Reading edits to a minibinder against an Hpt domain

The target is an Hpt domain-containing protein from Geoalkalibacter sp.

Target sequence: MPDDVNIPADLSDLLEDLAGQEGAIKDLINQFNQDAPRYLAQLREAVEKDDARGLEQVAHRLKSLLGIFQAMNAYGMAERLEDCGRSNCWNEVRNLVDEFDAELARVRDYLAGFL

Starting binder sequence: SIEEQIRAREQRIANLKKLIASTYAAIEEQARRFKEAMERAEREGKSEGAVRREEERFPGHVPRLKAHIAFFKEELADAERELEEDKEELRRQQ

Predicted complex (target, then binder):
Amino acid sequence: MPDDVNIPADLSDLLEDLAGQEGAIKDLINQFNQDAPRYLAQLREAVEKDDARGLEQVAHRLKSLLGIFQAMNAYGMAERLEDCGRSNCWNEVRNLVDEFDAELARVRDYLAGFL
Amino acid sequence: SIEEQIRAREQRIANLKKLIASTYAAIEEQARRFKEAMERAEREGKSEGAVRREEERFPGHVPRLKAHIAFFKEELADAERELEEDKEELRRQQ
């Protein structure tokens, strides 16, 4: 039965780190919702233009942002995208961006429950 | 329009400054909680080993929060650069 739920983010450390600062968690989520679509659009532009440095830089920013929420599936995909940019390797990059887009949406849906 | 972009960047800069300040406040709070935990352990006569174990339970908070600050400061610097570029573009249109 493929009912294993892969929770897209783990907020346990963040909630403990920011205990007593409930507004800060919501501010972080709101910042993520503002930035993630913009960075995703930049990822797609870098792929379309074969811009390896741009891909590496934007993927690195997304990786850092996702690390705040311990969104480890999306984090790993951003890390792979960063590696593709660093290595100037374009095999499967379009598929990886599509997979990342979908996982990013799962992260955003999950985080919405904490607003 | 360029004016709309400028307003959006100004709002993002304000948000980043708020996140940085909140994260510094969280570091201060975690330091205070750690100090109180160590004082409590001393009052209760905990062994040196128990005190050391309590010290080891604190280790993740501050490094994670400092990493968040470092990331937000990089984002802030980039946003401020982009805002100045937009303001220069607005001046050229006038």

Every structure here, and every gain, loss or tie, is computed rather than measured.

The first trial makes K18R, H61Y, L65T and F72Y in the starting binder, our initial working design. K18 pairs with target D27, H61 touches E16 and D17, L65 touches D17, and F72 rests on L28 and I68. True or false: predicted binding stays about equal? False; it is far worse. R18 and Y72 keep their partners and T65 hydrogen-bonds to D17, but Y61 disengages and binder Q30 loses its backbone bonds to the target. Weaker anchoring around target E16 and D17 may be responsible.

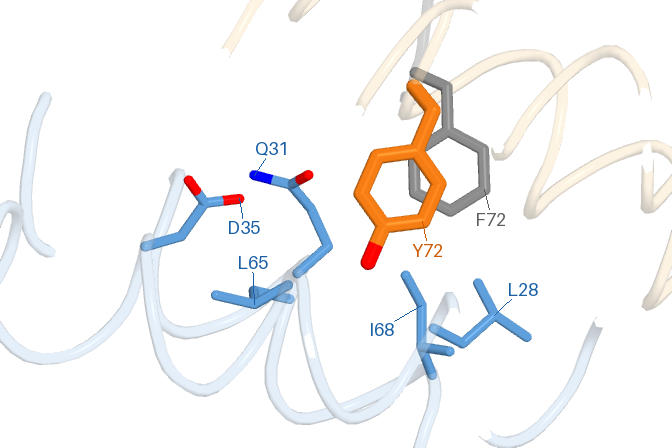
F72Y near target L28, L65 and I68, with the old side chain gray, the new one orange and target residues blue. Each close-up shows one of several predicted models, with close polar atoms joined by dashes; the text goes by what most predictions agree on, which may be fewer bonds.

Do R12Y, Q30L and R64D weaken or strengthen predicted binding? R12 bonds to target D35 and Y39, Q30 to the backbone of E16 and D17, and R64 to D13 and D17. They weaken it greatly, and no reliable pose emerges. Plausibly, leucine cannot replace Q30's hydrogen bonds, and D64 repels the acids that arginine attracted.

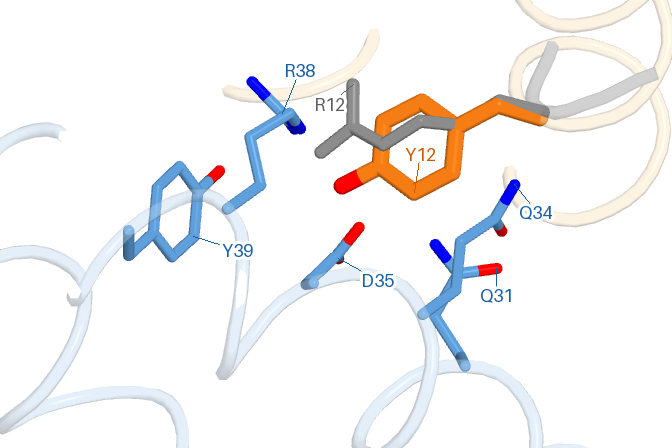
R12Y, overlaid on the earlier pose, near target D35, R38 and Y39.

Is L16M with L19V and F71M an upgrade? L16 grazes target Q31, L19 lies against D27, L28 and Q31, and F71 against S64, L65 and I68. No, it is a large predicted downgrade, with no dependable pose. A shorter valine and the loss of a ring may leave hydrophobic surface uncovered.

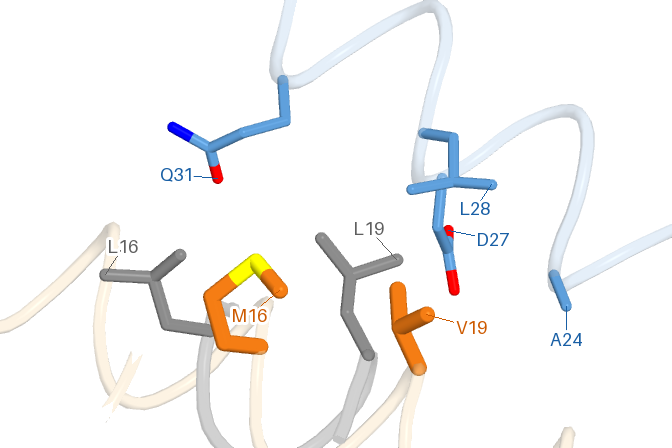
L19V and L16M near target D27, L28 and Q31.

Do R9D, R12F and T23S make a better binder? R9 and T23 have no steady partners, while R12 bonds to target D35 and Y39 but sits near the like-charged R38. Yes, this variant is predicted to be better and becomes the working design. The pose shifts: F12 nestles among target L28, R61, L65 and I68, D9 pairs with R61, and S23 brushes L18. Burying a ring in this largely hydrophobic patch probably helps, though the edits are not separated.

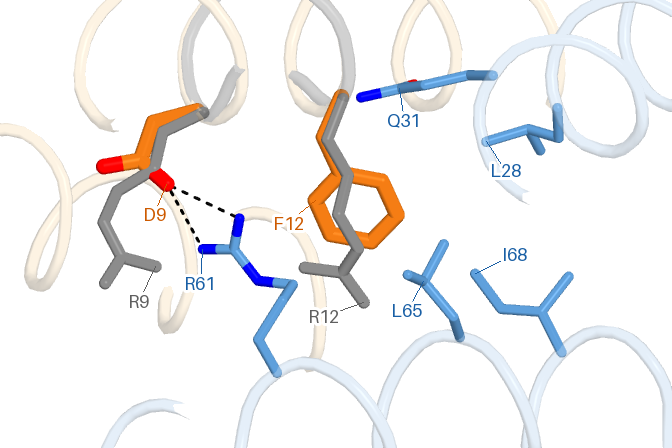
R12F and R9D near target L28, R61, L65 and I68, with the old binder overlaid on the new pose.

Does binding improve with D9R, F12Y, S23T and D78S? D9 pairs with target R61, F12 fills the hydrophobic patch, S23 brushes L18, and D78 bonds to H60. No, predicted binding is on a par, so the working design stays. In a shifted pose, Y12 touches target L28 and Q31, S78 meets R61, and R9 has no partner. Since positions 9 and 23 revert without apparent cost, the ring at 12 may explain the earlier gain.

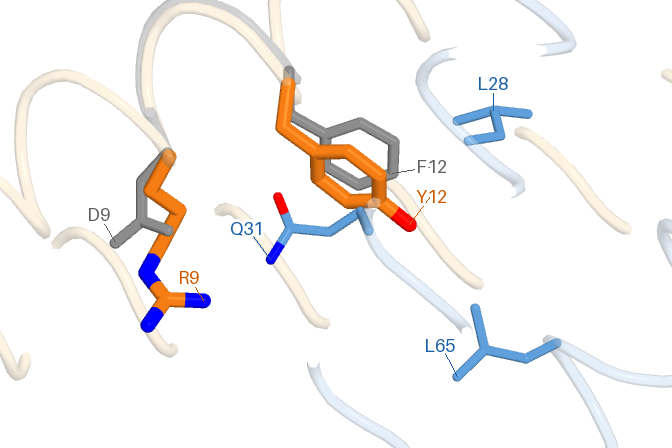
F12Y and D9R near target L28, Q31 and L65, with the old binder overlaid on the new pose.

Next come F12W, R64Q, F71M and D78A. Besides F12 in its patch, R64 pairs with target D13, E16 and D17, F71 covers G67 and I68, and D78 bonds to H60. True or false: predicted binding is about equal? False; it is worse. W12 reaches target F32 and D35, but Q64 forms no salt bridges, and M71 and A78 lose contact. Those losses may outweigh anything the larger ring offers.

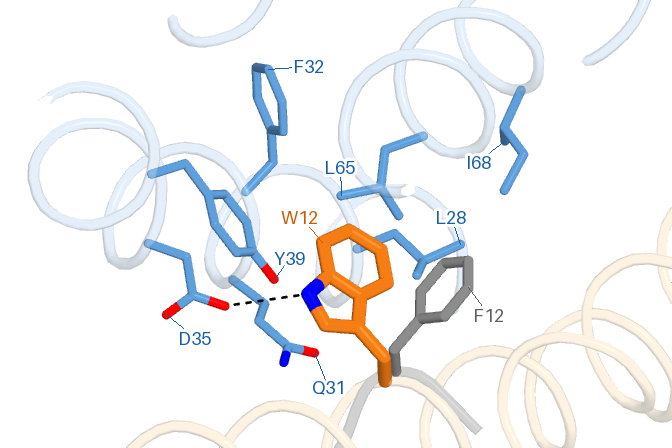
F12W near target L28, Q31, F32, D35 and L65.

Do A50E, R53E and E55K, at helix 2 positions without steady target contact, weaken or strengthen binding? Neither; the prediction holds level, and the edits are not kept. The new residues also stay clear of the target, which probably explains why their charges matter little.

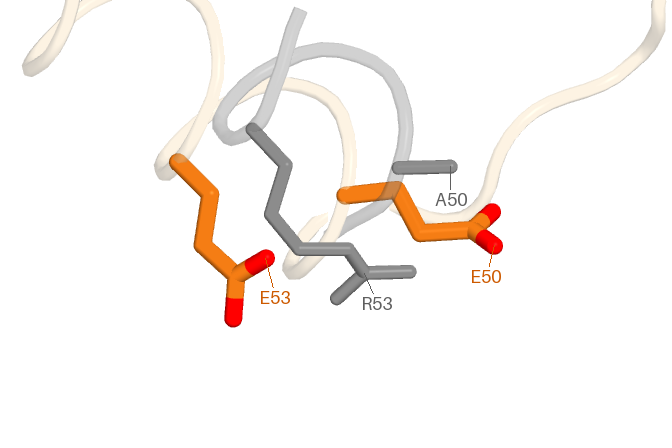
A50E and R53E, with no target residue close enough to draw.

Is F12Y with N15Y, L16K and L65V an upgrade? F12 occupies the patch, N15 touches target D27 and L28 and bonds to Q31, L16 grazes I68, and L65 touches D17. No, it is a steep predicted downgrade, lacking a trustworthy pose. Y12 was tolerated once, so suspicion falls more on the other edits, such as the charge placed near target I68.

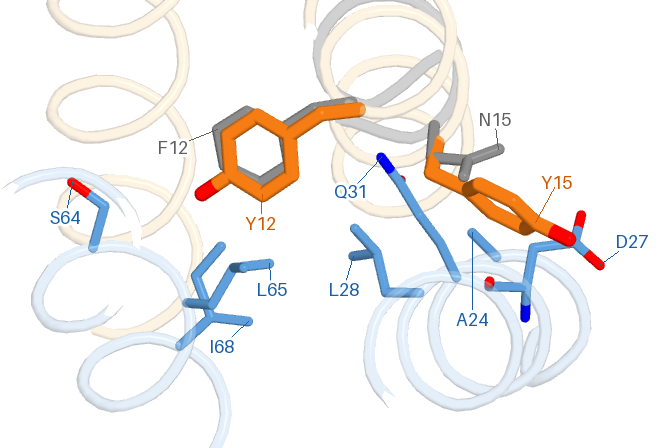
F12Y and N15Y, overlaid on the earlier pose, near target D27, L28, Q31 and I68.

Do E4K, F12V, H61F and H68S make a better binder? E4 skims target R38, F12 sits in the patch, H61 bonds to D17, and H68 touches L14. No, the variant is predicted to be much poorer and cannot be placed with confidence. Valine is probably too small for the patch, and phenylalanine cannot supply H61's hydrogen bond.

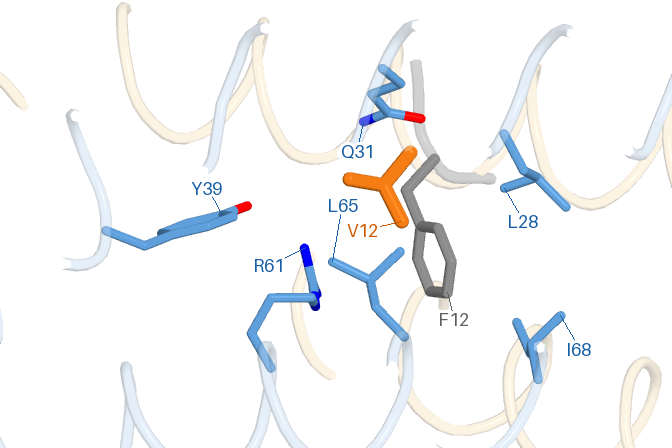
F12V, overlaid on the earlier pose, near target L28, L65 and I68.

Does binding improve with E4I, K18F and L19R? E4 skims target R38, K18 pairs with D27, and L19 tucks against A24, I25 and L28. No, predicted binding declines sharply, and the pose is uncertain. The likely costs are a lost salt bridge and a charge pushed into nonpolar surroundings.

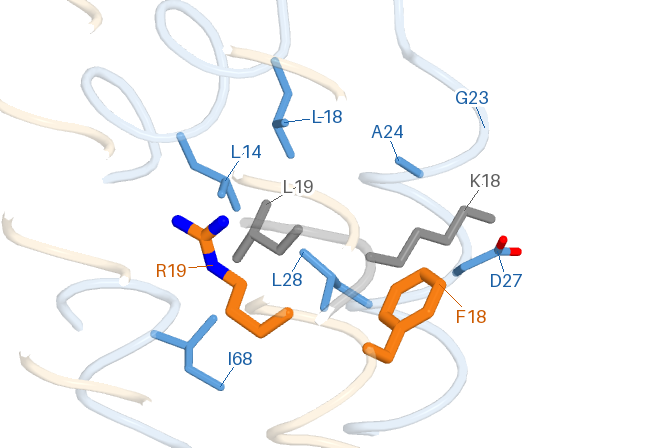
L19R and K18F near target A24, D27 and L28.

Consider E3R, A50E, G60K and E75K. Only E75 has a steady partner, hydrogen-bonding to target S64. True or false: predicted binding is about equal? False; it is better, and this becomes the working design. K75 still touches S64, and the other new residues make no lasting contact. Elsewhere, binder Q5 gains target Y39 and F12 lies against Q31, while R64 loses its salt bridge to D13. These contacts do not clearly explain the gain.

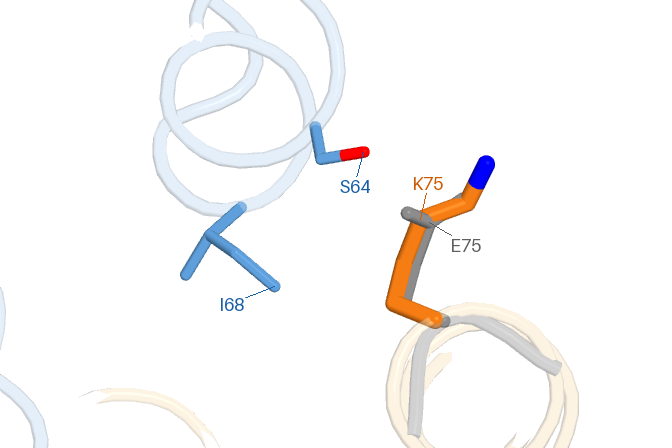
E75K near target S64 and I68.

Do E55K, A67K and E88A, none at a steady contact, weaken or strengthen binding? Neither; predicted binding is about the same, and the working design stands. The replacements also lack partners, so these sites appear tolerant.

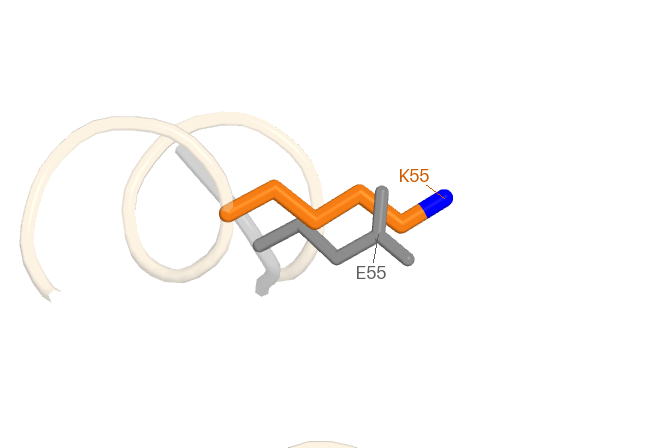
E55K, with no target residue close enough to draw.

Is Q5R with A8E, Q11E and S22T an upgrade? Q5 bonds to target R38 and Y39, A8's backbone and Q11 meet Q31, and S22 lightly touches L18, Q21 and A24. No, it is a predicted downgrade. E8 pairs with R38 and T22 touches Q21, but R5 turns to Q57 and E11 sits near the acidic D35. Lost hydrogen bonds and charge repulsion may outweigh the new salt bridge.

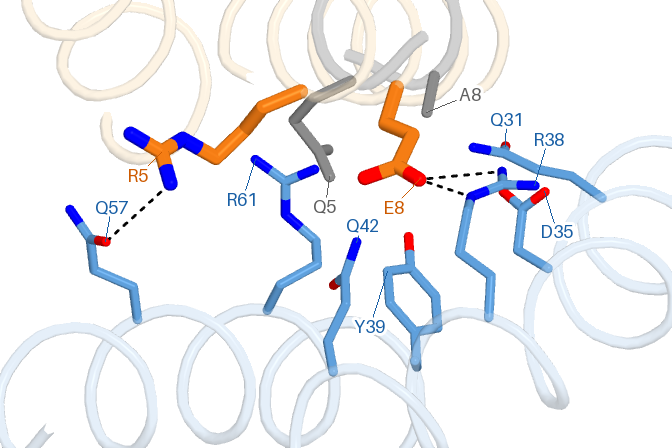
A8E and Q5R near target Q31, R38, Y39 and Q57.

Do E4I, N15Q, S23Q and Q30H make a better binder? E4 now pairs with target R38, N15 meets D27, L28 and Q31, S23 brushes L18, and Q30 bonds to the backbone of E16 and D17. No, it is predicted to be poorer. H30 keeps those bonds, but the pose shifts, I4 disengages, Q15 moves to target Q34, and binder Q5 releases R38 and Y39. The start of helix 1 seems to lose its hold.

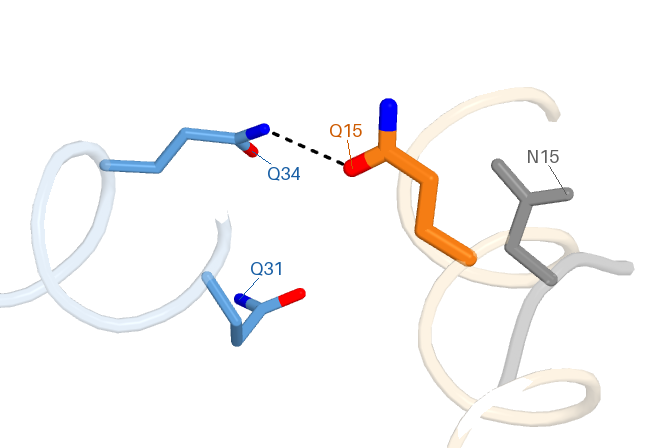
N15Q near target Q31 and Q34, with the old binder overlaid on the new pose.

Does binding improve with L19F, H68K and D78Y? L19 fits against target A24, I25 and L28, H68 touches L14, and D78 bonds to H60. No, predicted binding falls a long way. K68 adds a salt bridge to D17, but Y78 loses contact, F19 trades A24 and I25 for L14, and binder F12 leaves L28. The bulkier residue at 19 may disturb neighboring packing.

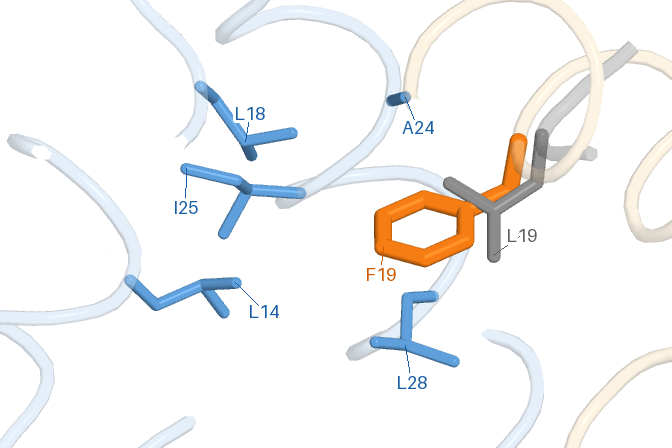
L19F near target L14, A24, I25 and L28, with the old binder overlaid on the new pose.

Take Q11M, N15R, A25F and F71L. Q11 touches target Q31, N15 bonds to it, A25 grazes Q21, and F71 covers G67 and I68. True or false: predicted binding is about equal? False; it is far worse. F25 rests on Q21, but M11 and L71 only skim their partners, and both R15 and binder F12's backbone lack the earlier bonds to Q31. A looser fit at Q31 and I68 is a plausible cause.

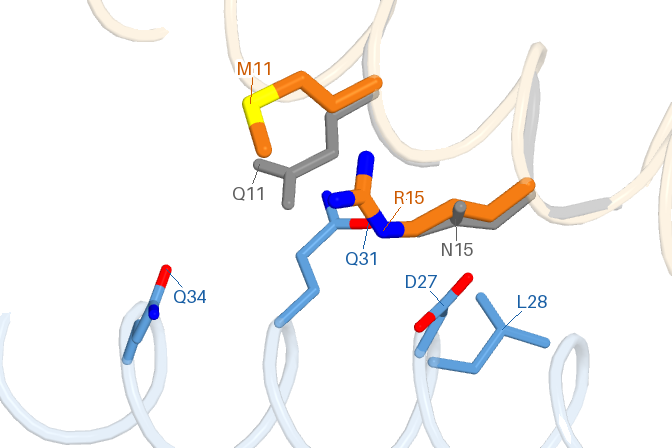
N15R and Q11M near target D27, L28 and Q31.

The best design overall carries R9D, R12F and T23S plus E3R, A50E, G60K and E75K. It is predicted to bind far better than the start, with a confidently modelled interface.

Final binder sequence: SIREQIRADEQFIANLKKLIASSYAAIEEQARRFKEAMERAEREGKSEGEVRREEERFPKHVPRLKAHIAFFKEKLADAERELEEDKEELRRQQ

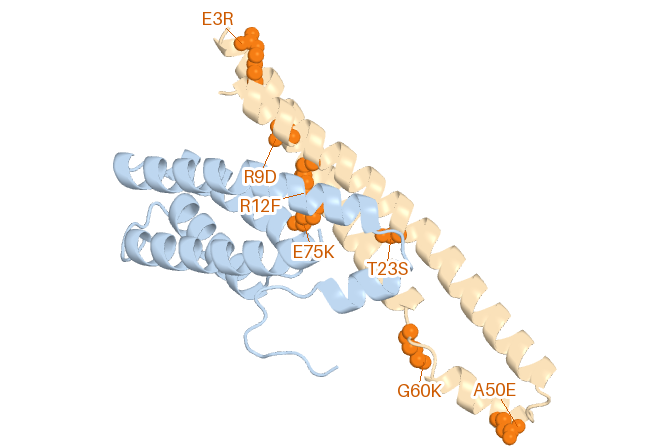
The final complex, with the target pale blue, the binder pale orange and side chains that differ from the start as orange spheres.

The predictions favor a hydrophobic center, though grouped edits leave each position's role an inference. They favor an aromatic ring at binder position 12 against target L28, L65 and I68, leucine at 19 against A24, I25 and L28, and phenylalanine at 71 and 72 around I68.

Around that center, they favor matched polar partners: binder E4 and Q5 for target R38 and Y39, Q11 and N15 for Q31, K18 for D27, and Q30, H61 and R64 for the acidic stretch around D17. They disfavor shrinking the central side chains, enlarging or charging position 19, and placing acids beside target acids. Charge changes on helix 2 appear to matter little.